The starting design is a nanobody modelled against a peptide ABC transporter substrate-binding protein from Thioalkalivibrio. Both chains are numbered sequentially, without an antibody numbering scheme.

Target: MIKESDWKRFSRLKETALDRYCERALADCRATMEQEDRSNHERFLDLYQQLNEANERLAFIFDRHARSKALDQFRCMRHDGLIEDAELEGFTTEFVEKTRPRGP

Starting design: EVQLQASGGGLVQAGGSLRLSCAASGRTDGNYIMAWFRQAPGKEREFVTAISLRNRRTSYTDSVKGRFTISRDNAKNTVYLEMNSLKPEDTAVYYCATSSSVLLATANLEEVMDYWGQGTQVTVSS

This is the structural model for those sequences.
Amino acid sequence: MIKESDWKRFSRLKETALDRYCERALADCRATMEQEDRSNHERFLDLYQQLNEANERLAFIFDRHARSKALDQFRCMRHDGLIEDAELEGFTTEFVEKTRPRGP
Amino acid sequence: EVQLQASGGGLVQAGGSLRLSCAASGRTDGNYIMAWFRQAPGKEREFVTAISLRNRRTSYTDSVKGRFTISRDNAKNTVYLEMNSLKPEDTAVYYCATSSSVLLATANLEEVMDYWGQGTQVTVSS
Repeated sequence: MIKESDWKRFSRLKETALDRYCERALADCRATMEQEDRSNHERFLDLYQQLNEANERLAFIFDRHARSKALDQFRCMRHDGLIEDAELEGFTTEFVEKTRPRGP
Repeated sequence: EVQLQASGGGLVQAGGSLRLSCAASGRTDGNYIMAWFRQAPGKEREFVTAISLRNRRTSYTDSVKGRFTISRDNAKNTVYLEMNSLKPEDTAVYYCATSSSVLLATANLEEVMDYWGQGTQVTVSS
């Protein structure tokens, strides 16, 4: 059972993490548009594929806002570098340990 | 689990070329990007280049742009690094790594890597 304080912190950070994810996805798109050695058609198709893949990962991490999803979603957000170490302060020790990304 | 085998290093004269390979084995269906990092003696490990395994996106650190090319052969689960116009400053152990993360524009790509190869030595003499 997720504690209410952890749920509220998670919910706020989830919004921030989603925006960070999208910012990075848009940065990847800009890099593709700048590849001058590819035709306009190639870059158009590359962006389409790129955004589809990014959106599938986005959905995997962020879809459904429910307490039952919180631990897995936060683990993925930490794994993808969307949560800063300082932002872990204020969560219970149990929540931080349960959401640790898989190690090497 | 995933094992990565980096190979192709060696000794080469400045201006020369080398081709590195990183072969992945095991459960590779969760790998979405592969990247090369390098570590020179006495220095921090640094990002060199990365490639998406699912689309055509690549990224390069500025010091290797135009000289290094990353490519992939998905049928062989292998990523290649063609290194041309090598400089003594390119001397390092080169590591390949893979991740289930999909975005290359991550602030610290090294920290999102799930699996690492052992590395292969590249030495560029004057």

The nanobody meets a mostly helical surface. Its CDR2 loop reaches the target's Asp28, Arg38, Asp46, Gln49 and Glu53, while CDR3 lies across the target's Tyr21 to Asp28 and extends to Glu53, Arg57, His79 and Asp80. All structures and binding effects here are a model's predictions, and none has been measured. Mutations are always in the binder, and each design is built on and compared with the reference, the best design so far.

Q: In which direction is Val102Lys + Val112Asn predicted to push binding?

A: Sharply downward. In CDR3, Val102 rests against the target's Glu53 and Arg57, and Val112 against its Asp80. The variant cannot be placed reliably, so its contacts are unknown. Making these nonpolar side chains charged or polar may be costly, but their effects cannot be separated.

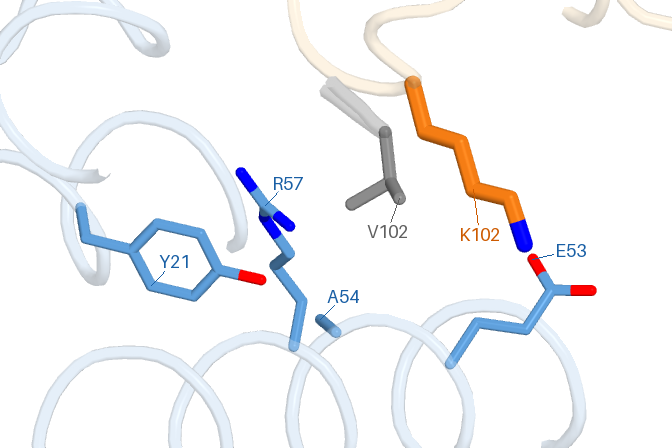
Val102Lys near the target's Tyr21, Glu53, Ala54 and Arg57, with the old side chain gray, the new one orange and target residues blue. In every panel, a dashed line is a polar contact in that particular model; only those that persist from model to model count as bonds in the text.

Q: Does Ser100Thr + Leu104Glu compromise predicted recognition of the target?

A: Yes, severely. In CDR3, Ser100 hydrogen-bonds to the target's His79 and makes a backbone hydrogen bond with its Arg57, while Leu104 makes one with its Asp28. The variant's position is uncertain. Glutamate might be repelled by that aspartate, though threonine could also be responsible.

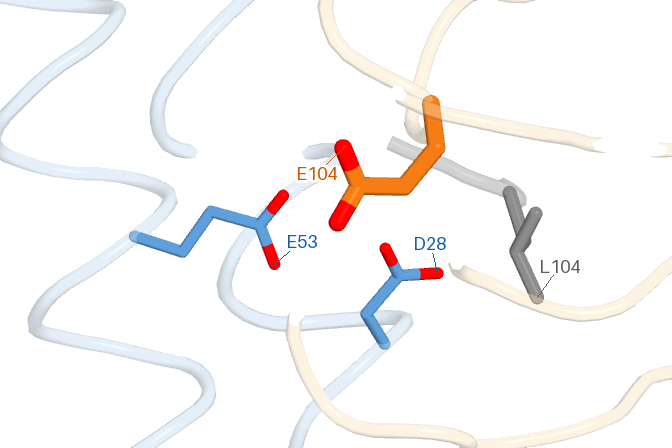
Leu104Glu, laid onto the earlier design's pose, near the target's Asp28 and Glu53.

Q: Can I order Arg56Trp without expecting to lose binding?

A: No, binding likely drops steeply. Arg56 in CDR2 forms a salt bridge with the target's Asp46, and lies against its Arg38 with a backbone hydrogen bond despite their like charges. No dependable pose emerges with tryptophan, which is neutral and probably too rigid to take over this role.

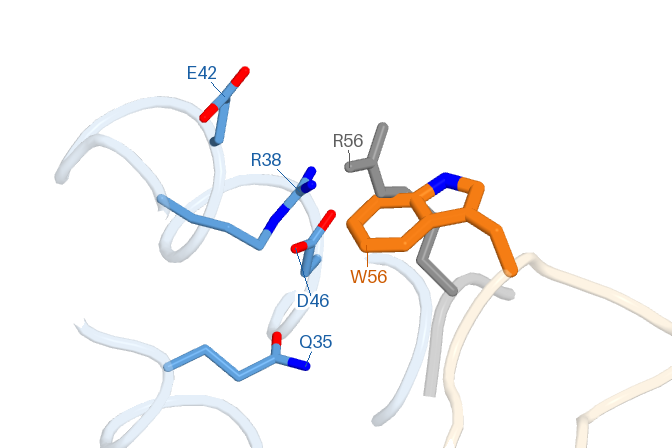
Arg56Trp with the target's Gln35, Arg38, Glu42 and Asp46.

Q: Is the Arg57Gln variant predicted to bind worse than the reference?

A: No, they are comparable. The binder's Arg57, in CDR2, has a salt bridge to the target's Asp28 and a hydrogen bond to its backbone. Glutamine instead rests against the target's Asp28 and Gln50, and the binder's Val102 loses touch with the target's Glu53. This salt bridge appears replaceable. The starting design remains the reference.

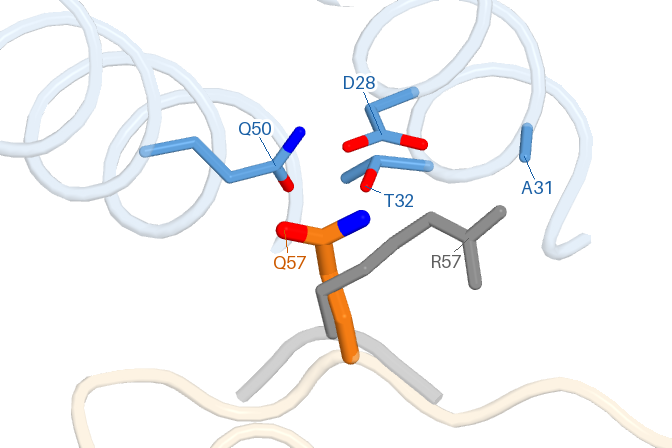
Arg57Gln with the target's Asp28, Ala31, Thr32 and Gln50.

Q: Which way does Ser101Val move computed binding?

A: Upward. Ser101 in CDR3 only grazes the target's Arg57, His79 and Asp80, whereas valine settles against Asp80. Its branched, nonpolar side chain probably fills the space better, even though the binder's Val102 and Val112 lose contact with the target's Glu53 and Asp80, respectively. Val101 joins the reference.

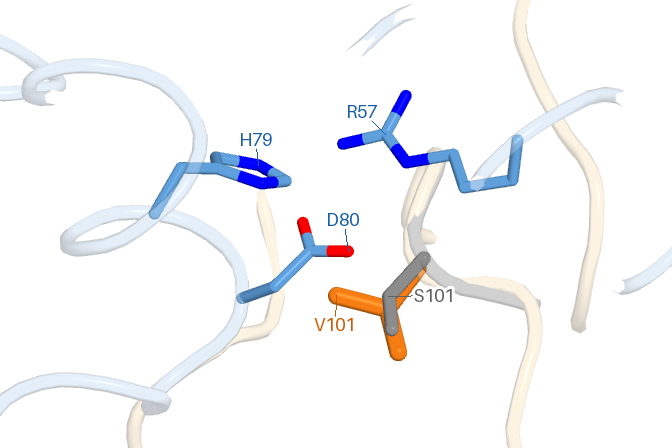
Ser101Val with the target's Arg57, His79 and Asp80.

Q: Is Arg57Leu + Glu111Arg expected to compromise recognition?

A: No, predicted recognition improves. Leucine gives up the salt bridge to the target's Asp28 but lies against that residue and Gln50. In CDR3, Glu111 has no lasting target contact, while arginine pairs with the target's Asp85. Nonpolar packing and the new charge pair may each help, and both mutations are carried forward.

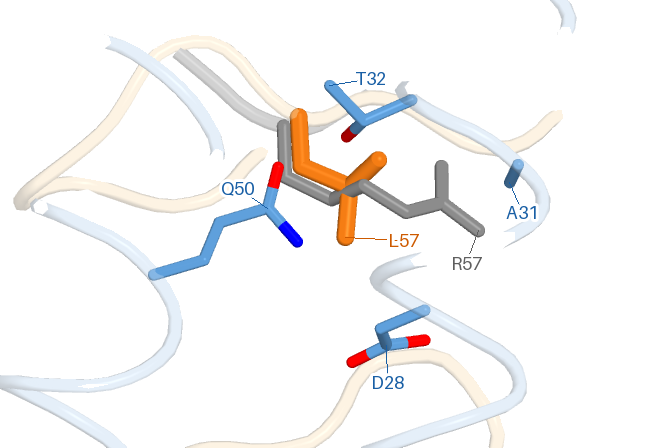
Arg57Leu with the target's Asp28, Ala31, Thr32 and Gln50.

Q: Can I order Tyr32Ile + Ser99Phe and expect to keep binding?

A: No, a large drop is likely. Position 32 in CDR1 has no persistent target contact before or after. Ser99 in CDR3 skims the target's His79, and phenylalanine finds no stable partner. The binder's Leu57 gains the target's Ala31, while its Asn55 loses the target's Gln49 and Gln50. These shifts hardly explain the loss, which may involve loop shape.

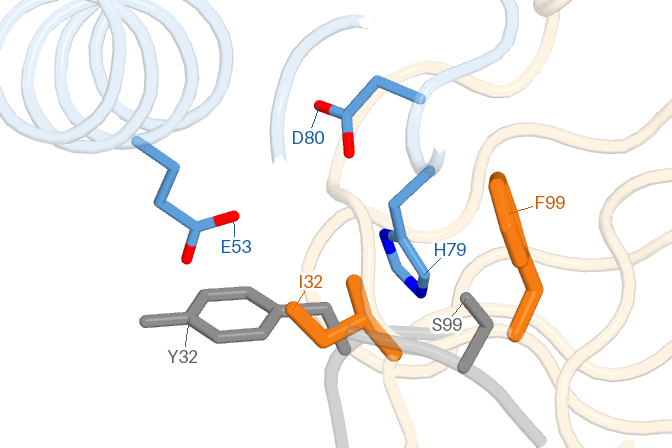
Ser99Phe and Tyr32Ile, shown with the target's Glu53, His79 and Asp80.

Q: Does the model make Arg54Pro + Asp114Val a worse binder than the reference?

A: Yes, far worse. In CDR2, proline preserves Arg54's contact with the target's Glu53 and its backbone hydrogen bond with Gln49. In CDR3, valine loses Asp114's hydrogen bond to the target's His79 and only brushes it. Nearby, the binder's Asn55 leaves the target's Gln49 and its Leu57 gains Ala31. The lost bond is a plausible cause, as is proline's rigidity or lack of charge.

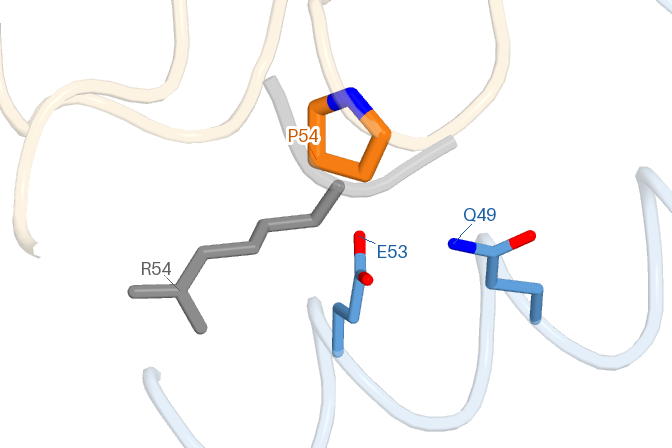
Arg54Pro with the target's Gln49 and Glu53.

Q: In which direction should Leu57Thr + Arg111Glu push binding?

A: Downward, by the prediction. Threonine keeps leucine's contact with the target's Gln50 but no longer reaches Asp28, and glutamate forfeits the salt bridge to the target's Asp85. The binder's Asn55 also slips off the target's Gln50. Either the shorter side chain or the reversed charge could account for the decline.

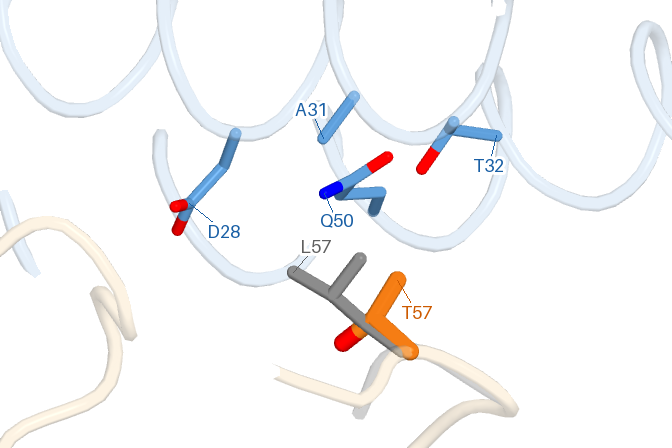
Leu57Thr with the target's Asp28, Ala31, Thr32 and Gln50.

Q: Does Leu57Tyr + Leu103Glu compromise recognition in the model?

A: Yes, greatly. Tyrosine keeps leucine's contacts, adding a hydrogen bond to the target's Asp28 and contact with Ala31. Glutamate occupies Leu103's CDR3 site against the target's Tyr21, Arg24 and Ala25, and hydrogen-bonds to the Ala25 backbone. However, the binder's Arg54 and Asn55 lose the target's Gln49, and Asn55 also loses Gln50. Burying a charge or displacing CDR2 may cost more than the new bonds return.

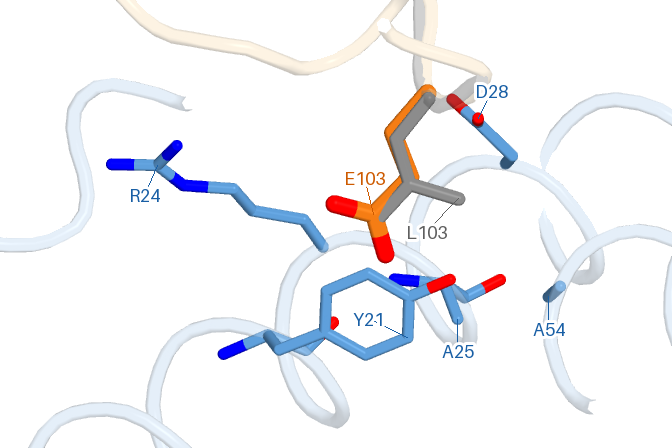
Leu103Glu with the target's Tyr21, Arg24, Ala25, Asp28 and Ala54.

Q: Can I order Val102Ile + Ala107Pro without worrying about a predicted loss of binding?

A: Yes, binding should improve. Isoleucine keeps valine's contacts with the target's Glu53 and Arg57, and proline rests on the target's Arg24, which alanine scarcely reaches. Added bulk or a stiffer CDR3 may help. CDR2 also resettles: Arg54 gains a salt bridge to the target's Glu53, Arg56 a backbone hydrogen bond with Gln35, and Leu57 contact with Ala31, while the loop's earlier links to Gln49, and Asn55's to Gln50, fade. Both mutations enter the reference.

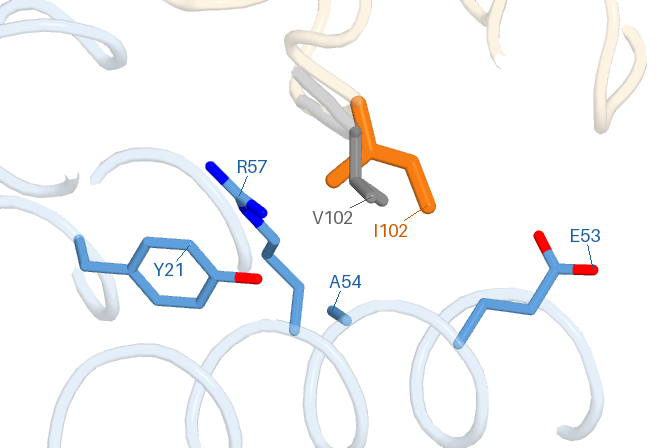
Val102Ile with the target's Tyr21, Glu53, Ala54 and Arg57.

Q: Is the Leu57Arg variant expected to bind worse than the reference?

A: Yes, worse. Arginine restores the salt bridge to the target's Asp28 but surrenders leucine's fit against Asp28, Ala31 and Thr32. CDR2 regains the target's Gln49 and loses its hydrogen bond with Gln35. This lone mutation suggests that nonpolar packing is worth more here than the charge pair.

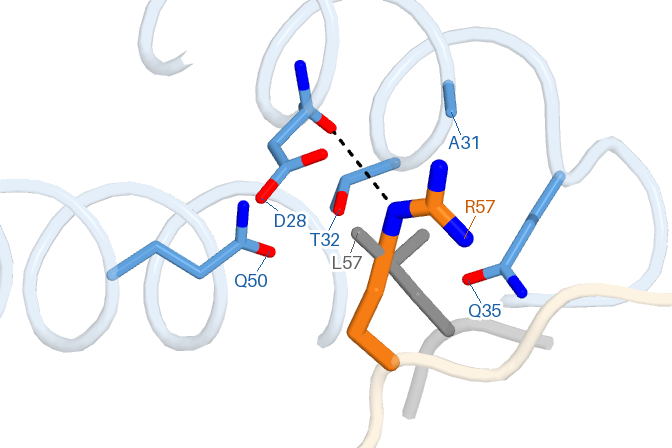
Leu57Arg with the target's Asp28, Ala31, Thr32, Gln35 and Gln50.

Q: Where does Ser52Asn + Asn55Thr send predicted binding?

A: Downward. In CDR2, position 52 stays without a regular target contact, and threonine presses on the target's Gln50, which Asn55 only grazes. Yet the binder's Arg56 loses its hydrogen bond with the target's Gln35 and its packing against Arg38, and the binder's Leu57 leaves Thr32. The local gain seems to be outweighed by unsettled neighbors.

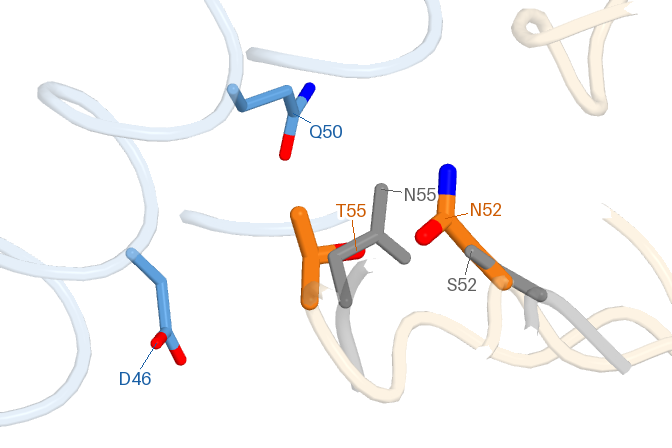
Asn55Thr and Ser52Asn with the target's Asp46 and Gln50.

Q: Is recognition predicted to suffer with Ile102Thr + Asp114Tyr?

A: Yes, it is compromised. Smaller, polar threonine loses isoleucine's close fit against the target's Glu53 and Arg57. Tyrosine still touches the target's His79 but lacks aspartate's hydrogen bond. Either loss could matter.

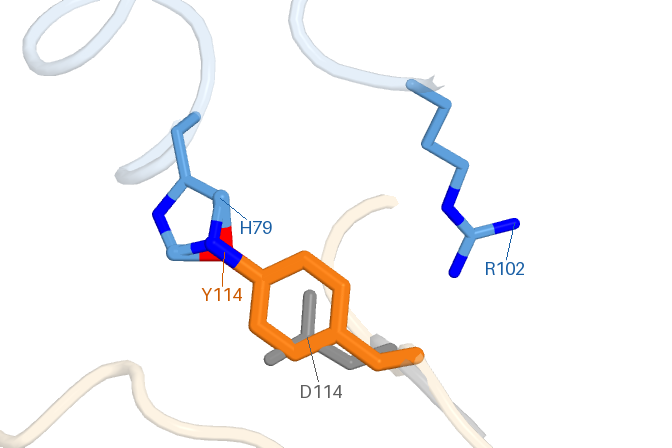
Asp114Tyr with the target's His79 and Arg102.

Q: Can I order Leu57Ser + Leu103Tyr and expect binding to hold?

A: No, it likely falls a long way. Leu57 covers the target's Asp28, Ala31 and Thr32, and Leu103 its Tyr21, Arg24 and Ala25. The model cannot settle on a placement for the variant. Serine may be too small for its site, or tyrosine too large.

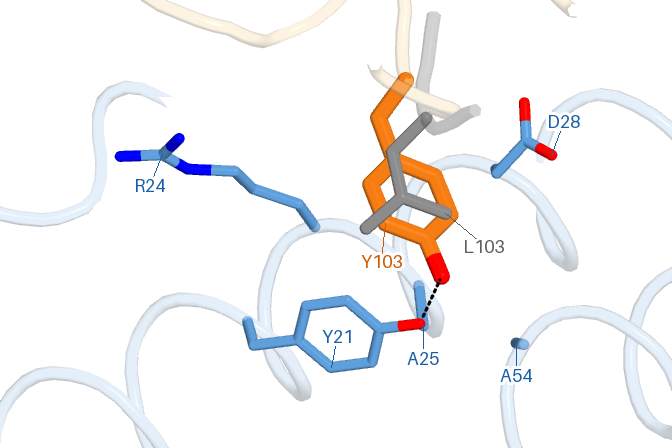
Leu103Tyr with the target's Tyr21, Arg24, Ala25, Asp28 and Ala54.

Q: Is the Asn55Arg + Val101Asn variant computed to bind worse than the reference?

A: Yes, worse. Arginine turns a glancing contact with the target's Gln50 into a firm one and pairs with its Glu53. Asparagine leaves the target's Asp80 for its Arg57, and the binder's Ile102 shifts from Glu53 to Asp80. The binder's Arg56 loses its salt bridge to the target's Asp46, and Ser100 its hydrogen bond to His79. The new charge pair apparently cannot offset these disruptions.

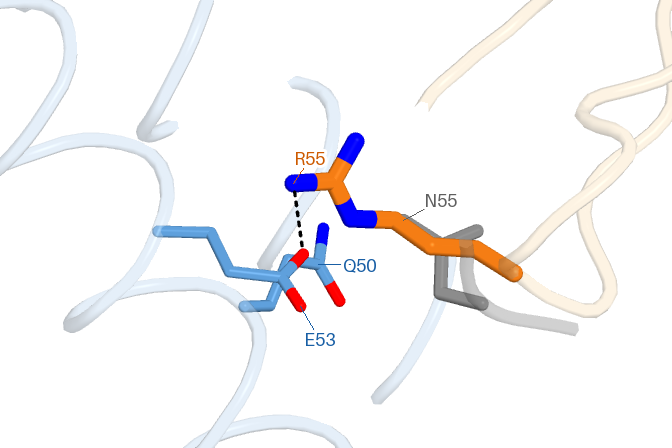
Asn55Arg with the target's Gln50 and Glu53.

Q: In which direction does Val101Ser + Thr106Ser push modelled binding?

A: Steeply downward. Serine at 101 gives up valine's hold on the target's Asp80, while CDR3 position 106 merely skims the target's Arg24 and Asp80 either way. The binder's Leu57 loses the target's Thr32, and gains at the target's Gln49, Ala54 and Arg57 do not compensate. This agrees with the earlier preference for Val101, although Thr106Ser may contribute.

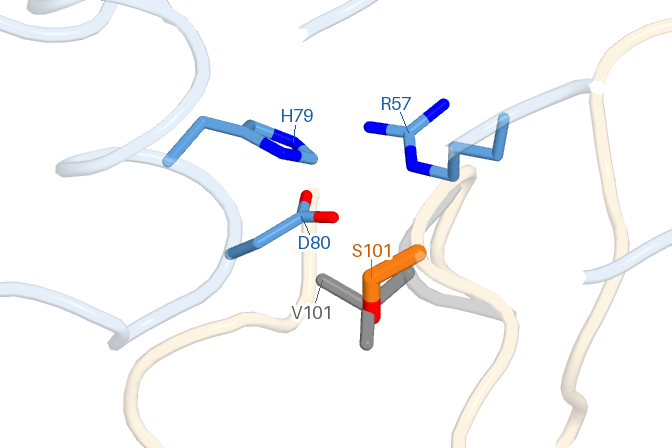
Val101Ser with the target's Arg57, His79 and Asp80.

The best design overall carries Arg57Leu + Ser101Val + Val102Ile + Ala107Pro + Glu111Arg. It is predicted to bind far better than the starting design, with a confidently modelled interface.

Final design: EVQLQASGGGLVQAGGSLRLSCAASGRTDGNYIMAWFRQAPGKEREFVTAISLRNRLTSYTDSVKGRFTISRDNAKNTVYLEMNSLKPEDTAVYYCATSSVILLATPNLERVMDYWGQGTQVTVSS

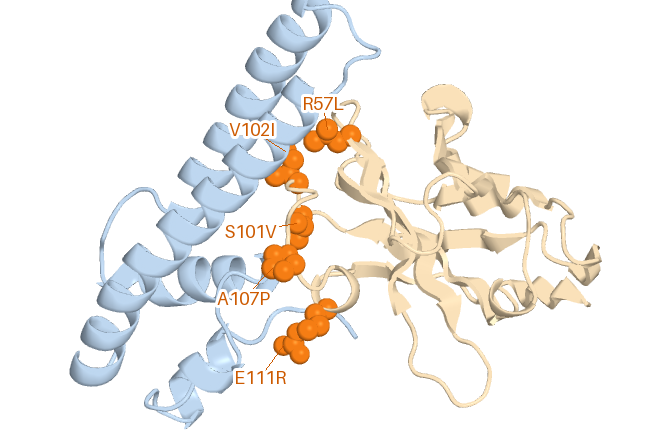
The whole final complex, with the target pale blue, the binder pale orange and side chains that differ from the start as orange spheres.

For this target, the predictions favor medium-sized nonpolar side chains at the heart of the interface. The clearest cases are the binder's Leu57 against the target's Asp28, Ala31 and Thr32, and its Val101 against Asp80. With support only from combined mutations, they also favor Ile102 against the target's Glu53 and Arg57, Leu103 against Tyr21, Arg24 and Ala25, and Pro107 against Arg24.

Around these, the favored design sets arginines opposite acidic target residues: Arg56 with Asp46, which has direct support, Arg54 with Glu53, and Arg111 with Asp85. It also keeps hydrogen bonds from the binder's Ser100 and Asp114 to the target's His79, and backbone hydrogen bonds from Leu104 and Ala105 to the target's Asp28.

The predictions argue against tryptophan at binder position 56 and, more tentatively, against polar or charged replacements at 101 to 104, small residues at 57, and losing Asp114. Even residues with little target contact deserve care, and a new hydrogen bond or salt bridge is no assurance of better predicted binding when the surrounding fit suffers.